Redesigning a minibinder for a DUF4364 family protein

Target, a DUF4364 family protein from Bacillota: MPDVLPFYKLIILYMLSRVDFTLTKIQISDFMMEKEYTNNFLSLQQAINELIDAGLVEGNYIRNHTHLNITEKGEETLSFFGNRIDYTIKTDIDSYLKENGLKLRNEVSVLSDYMKASTGEYEAHLIAKDKGIRLVDITLSVPMEETAISICDKWQEKNQEIYQYLVSQLF

Starting binder, 82 residues: QIAEEISDFRYFLKRRIERFSEKLSSNISSEELRDFKSEMKKQFNEFLPHVADDASPEEWKELLRIWEELQRDLRKLERKHQ

In silico complex, binder last:
Amino acid sequence: MPDVLPFYKLIILYMLSRVDFTLTKIQISDFMMEKEYTNNFLSLQQAINELIDAGLVEGNYIRNHTHLNITEKGEETLSFFGNRIDYTIKTDIDSYLKENGLKLRNEVSVLSDYMKASTGEYEAHLIAKDKGIRLVDITLSVPMEETAISICDKWQEKNQEIYQYLVSQLF
Amino acid sequence: QIAEEISDFRYFLKRRIERFSEKLSSNISSEELRDFKSEMKKQFNEFLPHVADDASPEEWKELLRIWEELQRDLRKLERKHQ
């Protein structure tokens, strides 16, 4: 049975190399399924995990989603093996990113999570980006988990308004 | 992380079924439908031990719900194919 892991890994590296923002595991999986490059969930997850373990891709877990970016070592690996990627596959990736790039970027541009501090309170971490540039990076301490959850949920809706308010008050 | 893997797996199953349903036409044989159903069940059966040892009771309930949803979706495909 042919080993699909090298194929998955090269596609993932190439895809991540073509954007200046992170992609989530789900965003990559959607592409792979749409183009019918994968029909096996565990094999795809294994390829992603091996890329992370080898230091070719970095993963950052934020609010139930792992965000991936290519590393310098991953770029170097792609430079050696990227010509093994069929031209048709590169065209599929580039066309998909051209057609969906704004949507993909917006999906990873508004991020929130929370954690319980060792002192007992909860810290909500709120990030908003525009065109890959981090505009806001806020940490709020709150006493109750329910409050932290609500803040993270509302951040999805309120981030632009809050950013504009901060600018209006501080500049 | 186990919660993310379970959620991602559910999404994967739903997307595979959705795409197969879109291809369901006069060109899809009964054998192809049977093979697809078998493949979906096989992937669930392979996924379950991957997460089983670390899954919480809440996550086990979600896994059972995903299995039941898969069975219902596969039966819908079967009826649609006629």

The site was a mostly helical face of the target. Hydrophobic I26, M33, F41, L42, L44 and I48 lay among polar K25, S29, D30, E34 and Q45, bordered by a loop carrying E36 and T38 to N40, and by a patch made of Y61, N64, H65 and T66. The binder met it mainly with helix 1, helped by helix 2. Every structure and binding effect here was computed by a prediction model, and none was measured.

1. The first variant changed Q to R at position 1, E to V at position 4 and F to M at position 9. Binder Q1 had grazed target Y61, and F9 had rested on target F41. Binder E4 had lain against target Y61, N64, H65 and T66, hydrogen bonding to T66's side chain and backbone. With these changes, the modelled complex seemed more loosely bound. R1 and M9 kept their predecessors' partners, but V4 reached only Y61. Valine is short and cannot make those hydrogen bonds, so position 4 was the likeliest cause, though it was not tested alone.

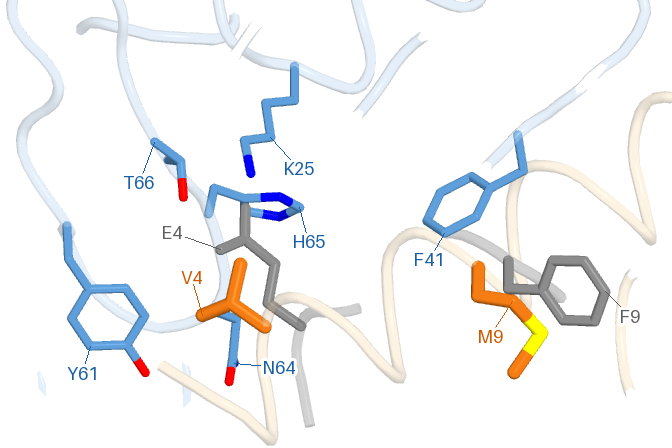
E to V at position 4 and F to M at position 9 near target F41, Y61 and T66, with old side chains gray, new ones orange and target residues blue. Here and below, any dashes link polar atoms that lie close in one sampled model; the text follows the consensus of the predictions, so the two can differ.

2. Next came D to W at position 8 and Q to N at position 43. In helix 1, D8 had touched target I26 and F41, while Q43 in helix 2 had hydrogen bonded to the backbone of target N39 and F41. The result was a predicted affinity gain, and this became the running best. N43 kept both bonds. W8 spread across target K25, I26, S29, F41, L44, Q45 and I48 and hydrogen bonded to S29, while binder E5 picked up K25 and Q45. A large ring with one hydrogen bond donor plausibly suited this greasy pocket better than a small acid, although the two changes shared the result.

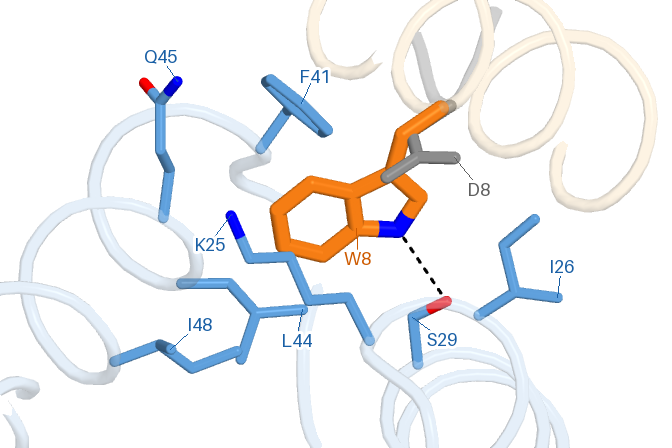
D to W at position 8, among target K25, I26, S29, F41, L44, Q45 and I48.

3. This variant changed E to D at position 5, where the glutamate had formed a salt bridge with target K25 and a hydrogen bond with Q45. Against the running best, the change raised predicted affinity, and it was carried forward. D5 made both interactions, and binder F12 gained contact with target T38. A shorter acid may have given up less flexibility to do the same job, but the contacts did not settle that.

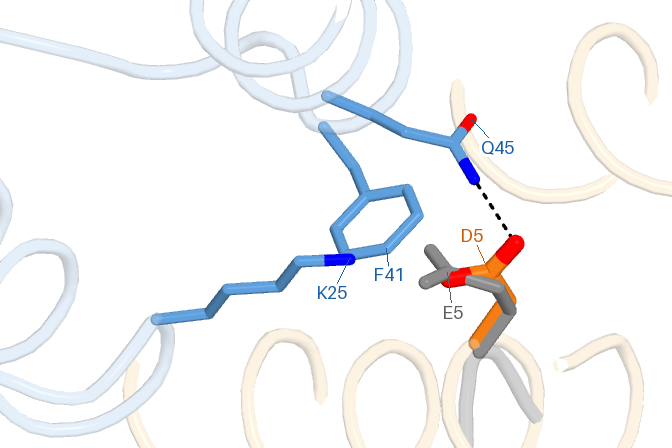
E to D at position 5, with target K25, F41 and Q45.

4. The changes here were Y to A at position 11, R to Y at position 16 and N to G at position 43. Y11 had leaned on target I26 and hydrogen bonded to D30, R16 had touched target M33 and N39, and N43 had held the backbone of target N39 and F41. Predicted binding worsened sharply. The model could not place the binder reliably, leaving no new contacts to read. Stripping hydrogen-bonding side chains from both helices may have been too much, and glycine also tends to destabilize a helix.

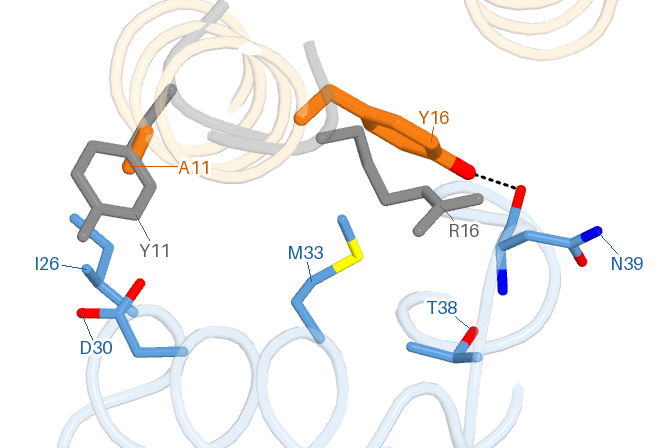
R to Y at position 16 and Y to A at position 11, near target I26, D30, M33 and N39.

5. I to T at position 66 altered a helix 3 residue that had no consistent contact with the target. For this variant, predicted affinity fell relative to the running best. The binder's new threonine also stayed clear of the target, and binder F12 lost target T38. The contacts explained little, but a polar residue with modest helix propensity might have disturbed the binder's own fold.

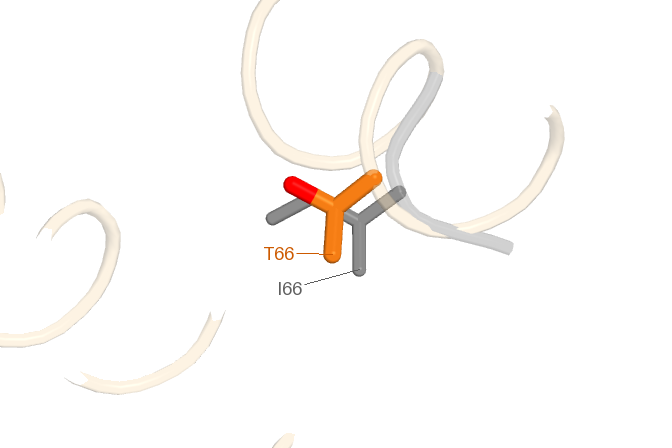
I to T at position 66, with no target residue close enough to draw.

6. This one paired N to Y at position 43 with E to T at position 46. N43 had made its two bonds to the target backbone, whereas E46 had only brushed target N40 and L42. The mutant's predicted binding was greatly diminished, and no trustworthy docked arrangement emerged. A bulky ring probably could not replace a small amide against the target backbone, though the threonine may have contributed.

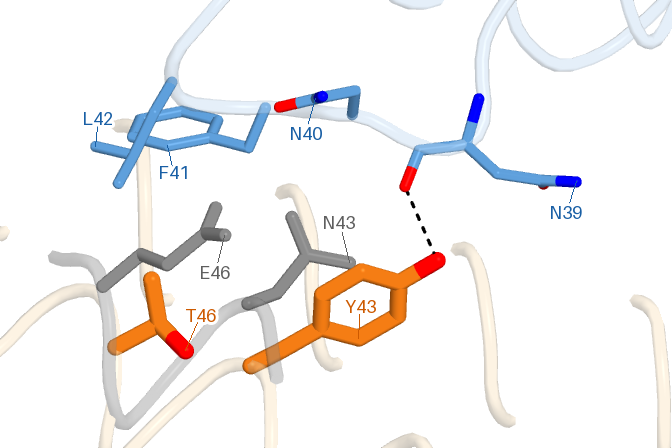
N to Y at position 43 and E to T at position 46, beside target N39, N40, F41 and L42.

7. The next variant changed D to G at position 5, R to Q at position 15 and K to R at position 42. D5 had engaged target K25 and Q45, R15 had paired with target D30 and touched M33, and K42 had skimmed target N40. The modelled complex seemed less tightly bound. G5 hardly reached the target, Q15 kept only M33, and R42 grazed target M1. Binder R19 also lost its bonds to the target backbone. Removing two salt bridges was the probable cost, although their shares could not be separated.

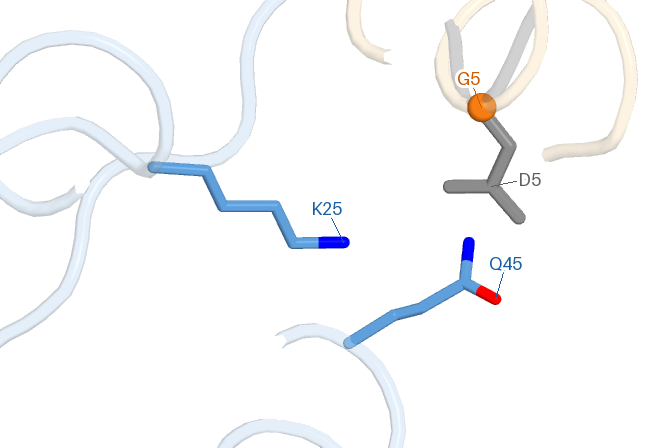
D to G at position 5, with target K25 and Q45.

8. Here the changes were R to Q at position 16, K to I at position 37 and E to N at position 39. Binder R16 had lain against target M33 and N39, binder E39 had touched target N39, and K37 had no regular partner. This gave a gain in predicted affinity, and all three entered the running best. Q16 kept M33 and hydrogen bonded to the backbone of target T38. Binder N39 bonded to the backbone of target N39, and I37 stayed off the interface. Neutral amides seemed a good match for the loop's exposed backbone, but no change was isolated.

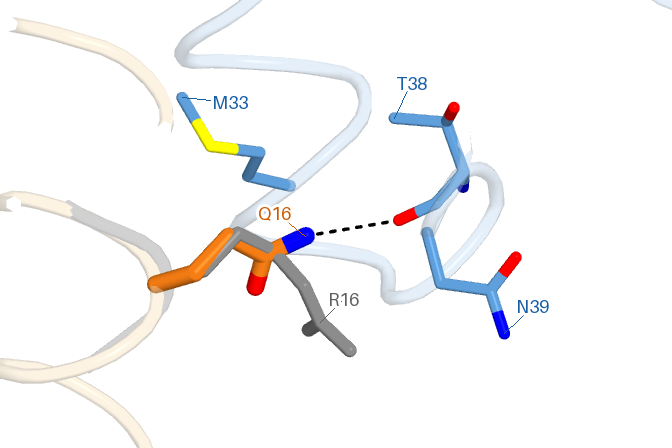
R to Q at position 16, with target M33, T38 and N39.

9. Y to T at position 11 replaced the ring that had covered target I26 and hydrogen bonded to D30. With the running best as the baseline, this lowered predicted affinity. T11 scarcely reached I26 and lost D30, and binder H50 lost a hydrogen bond to target Q45. Threonine still offered a hydroxyl, but apparently on too short a side chain.

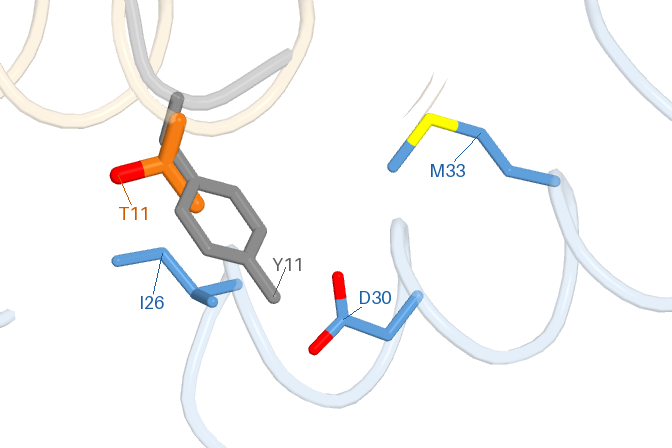
Y to T at position 11, with target I26, D30 and M33.

10. R to L at position 19 removed an arginine that had rested on target M33 and E34 and hydrogen bonded to their backbone. Predicted binding held about steady, and the running best was unchanged. L19 touched both residues without the hydrogen bonds, while binder R15 gained a salt bridge to E34. Either those bonds were worth little or the new contacts compensated.

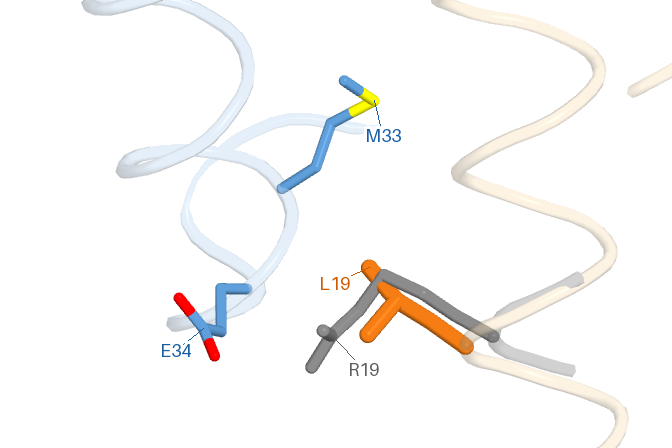
R to L at position 19, with target M33 and E34.

11. This variant changed W to L at position 8, where tryptophan had filled the pocket between target I26, F41, L44 and I48 and bonded to S29. Predicted affinity dropped relative to the running best. L8 reached only target K25, I26 and F41. Binder D5 lost its salt bridge and E4 lost some packing, although R15 and R19 now paired with target E34. Hydrophobicity alone was evidently insufficient, and the ring's size and hydrogen bond probably mattered.

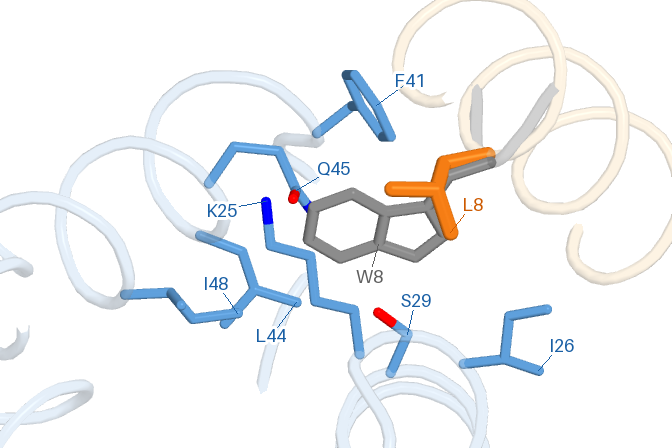
W to L at position 8, among target K25, I26, S29, F41, L44, Q45 and I48.

12. Q to F at position 1 changed the binder's terminal residue, which by then lay against target Y61. Predicted binding was roughly preserved, and the change was not kept. F1 sat against the same tyrosine. A ring at a presumably mobile chain end seemed to add little.

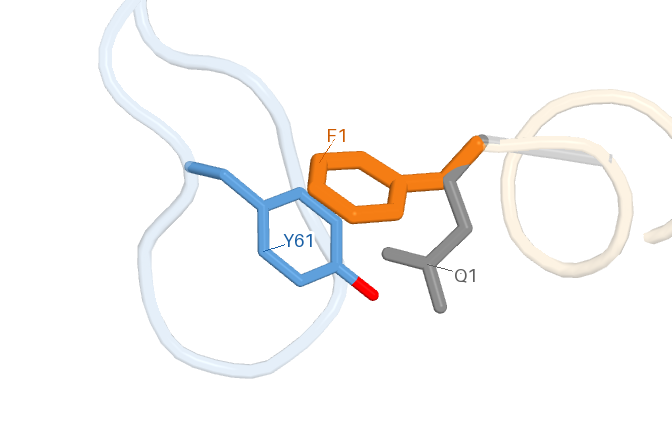
Q to F at position 1, beside target Y61.

13. W to E at position 8 put an acid in place of the ring that had spanned the pocket around target I26 and F41. The modelled complex seemed far more loosely bound, with no dependable placement of the binder. Lost packing and a charge among hydrophobic residues were the likely reasons. The starting design had docked with D there, however, so charge alone did not explain it.

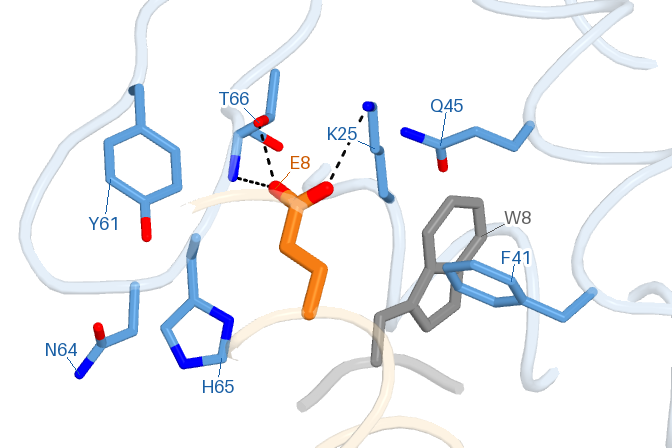
W to E at position 8, with target K25, F41, Q45 and the Y61 to T66 patch.

14. This variant combined Q to R at position 1, D to S at position 5 and N to D at position 43. Q1 had touched target Y61, D5 had held K25 and Q45, and N43 had bonded to the target backbone. The outcome was a predicted affinity loss. R1 kept Y61, and S5 kept Q45 but not the salt bridge. D43 lost both backbone bonds, perhaps because aspartate lacks an amide's donor group, and binder Q16 and N39 lost theirs too. Either position 5 or 43 could have been responsible.

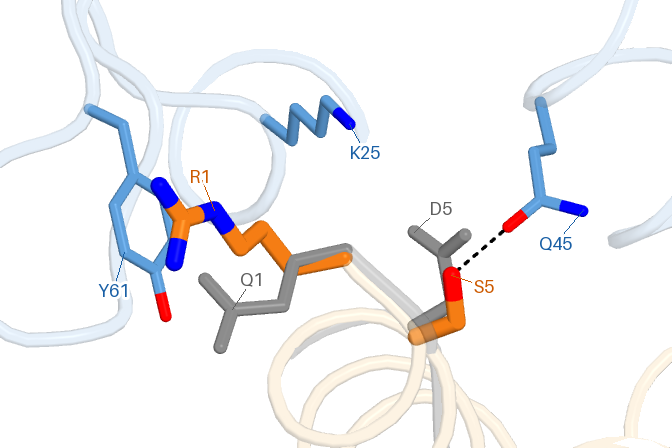
D to S at position 5 and Q to R at position 1, with target K25, Q45 and Y61.

15. These changes were E to D at position 4, F to Y at position 9 and N to Q at position 43. E4 had linked target K25 to the T66 patch, F9 had touched target F41, and N43 had bonded to the backbone of target N39 and F41. Against the running best, predicted affinity was much lower. D4 kept all its partners but N64, Y9 still met F41, and Q43 kept only its bond to N39. Binder Q16 lost target M33 and T38. Small misfits may have added up, but the contacts did not explain so large a drop, especially as Q43 had made both bonds in the starting design.

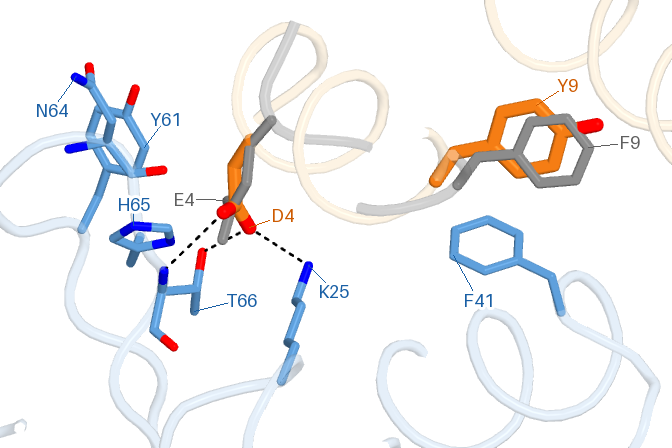
E to D at position 4 and F to Y at position 9, near target K25, F41, N64 and T66.

The best design overall was variant 8, with a confidently modelled interface and far better predicted binding than the start. It carried D5, W8, Q16, I37, N39 and N43.

Final binder: QIAEDISWFRYFLKRQIERFSEKLSSNISSEELRDFISNMKKNFNEFLPHVADDASPEEWKELLRIWEELQRDLRKLERKHQ

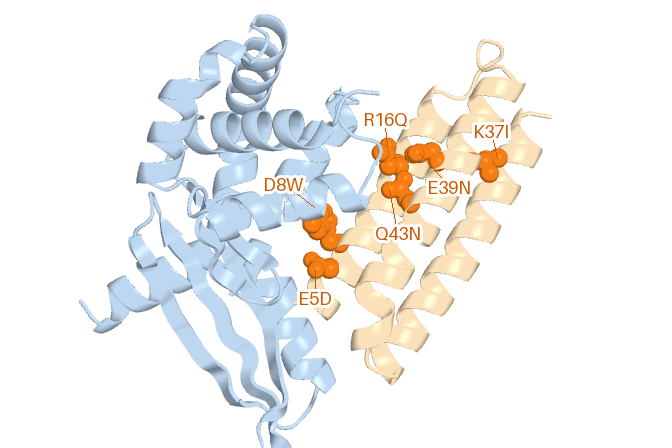
The whole final complex, with the target pale blue, the binder pale orange and side chains that differ from the start as orange spheres.

The predictions most clearly favored three binder side chains: tryptophan at 8 to fill the pocket and bond to target S29, aspartate at 5 for target K25 and Q45, and tyrosine at 11 to span target I26 and D30. Less directly, they favored glutamate at 4 for the T66 patch, arginine at 15 for target D30, and neutral amides at 16, 39 and 43 for the target backbone from T38 to F41. Binder F9, F12 and F47 surrounded target F41 in the final model, though none was varied alone. Positions 1 and 19 each tolerated a hydrophobic replacement without predicted gain. The predictions argued against smaller or acidic residues at 8, shortening 11, and threonine at 66, away from the interface. Every variant that removed the acid at 5 or replaced the asparagine at 43 also fared worse, though always alongside other changes.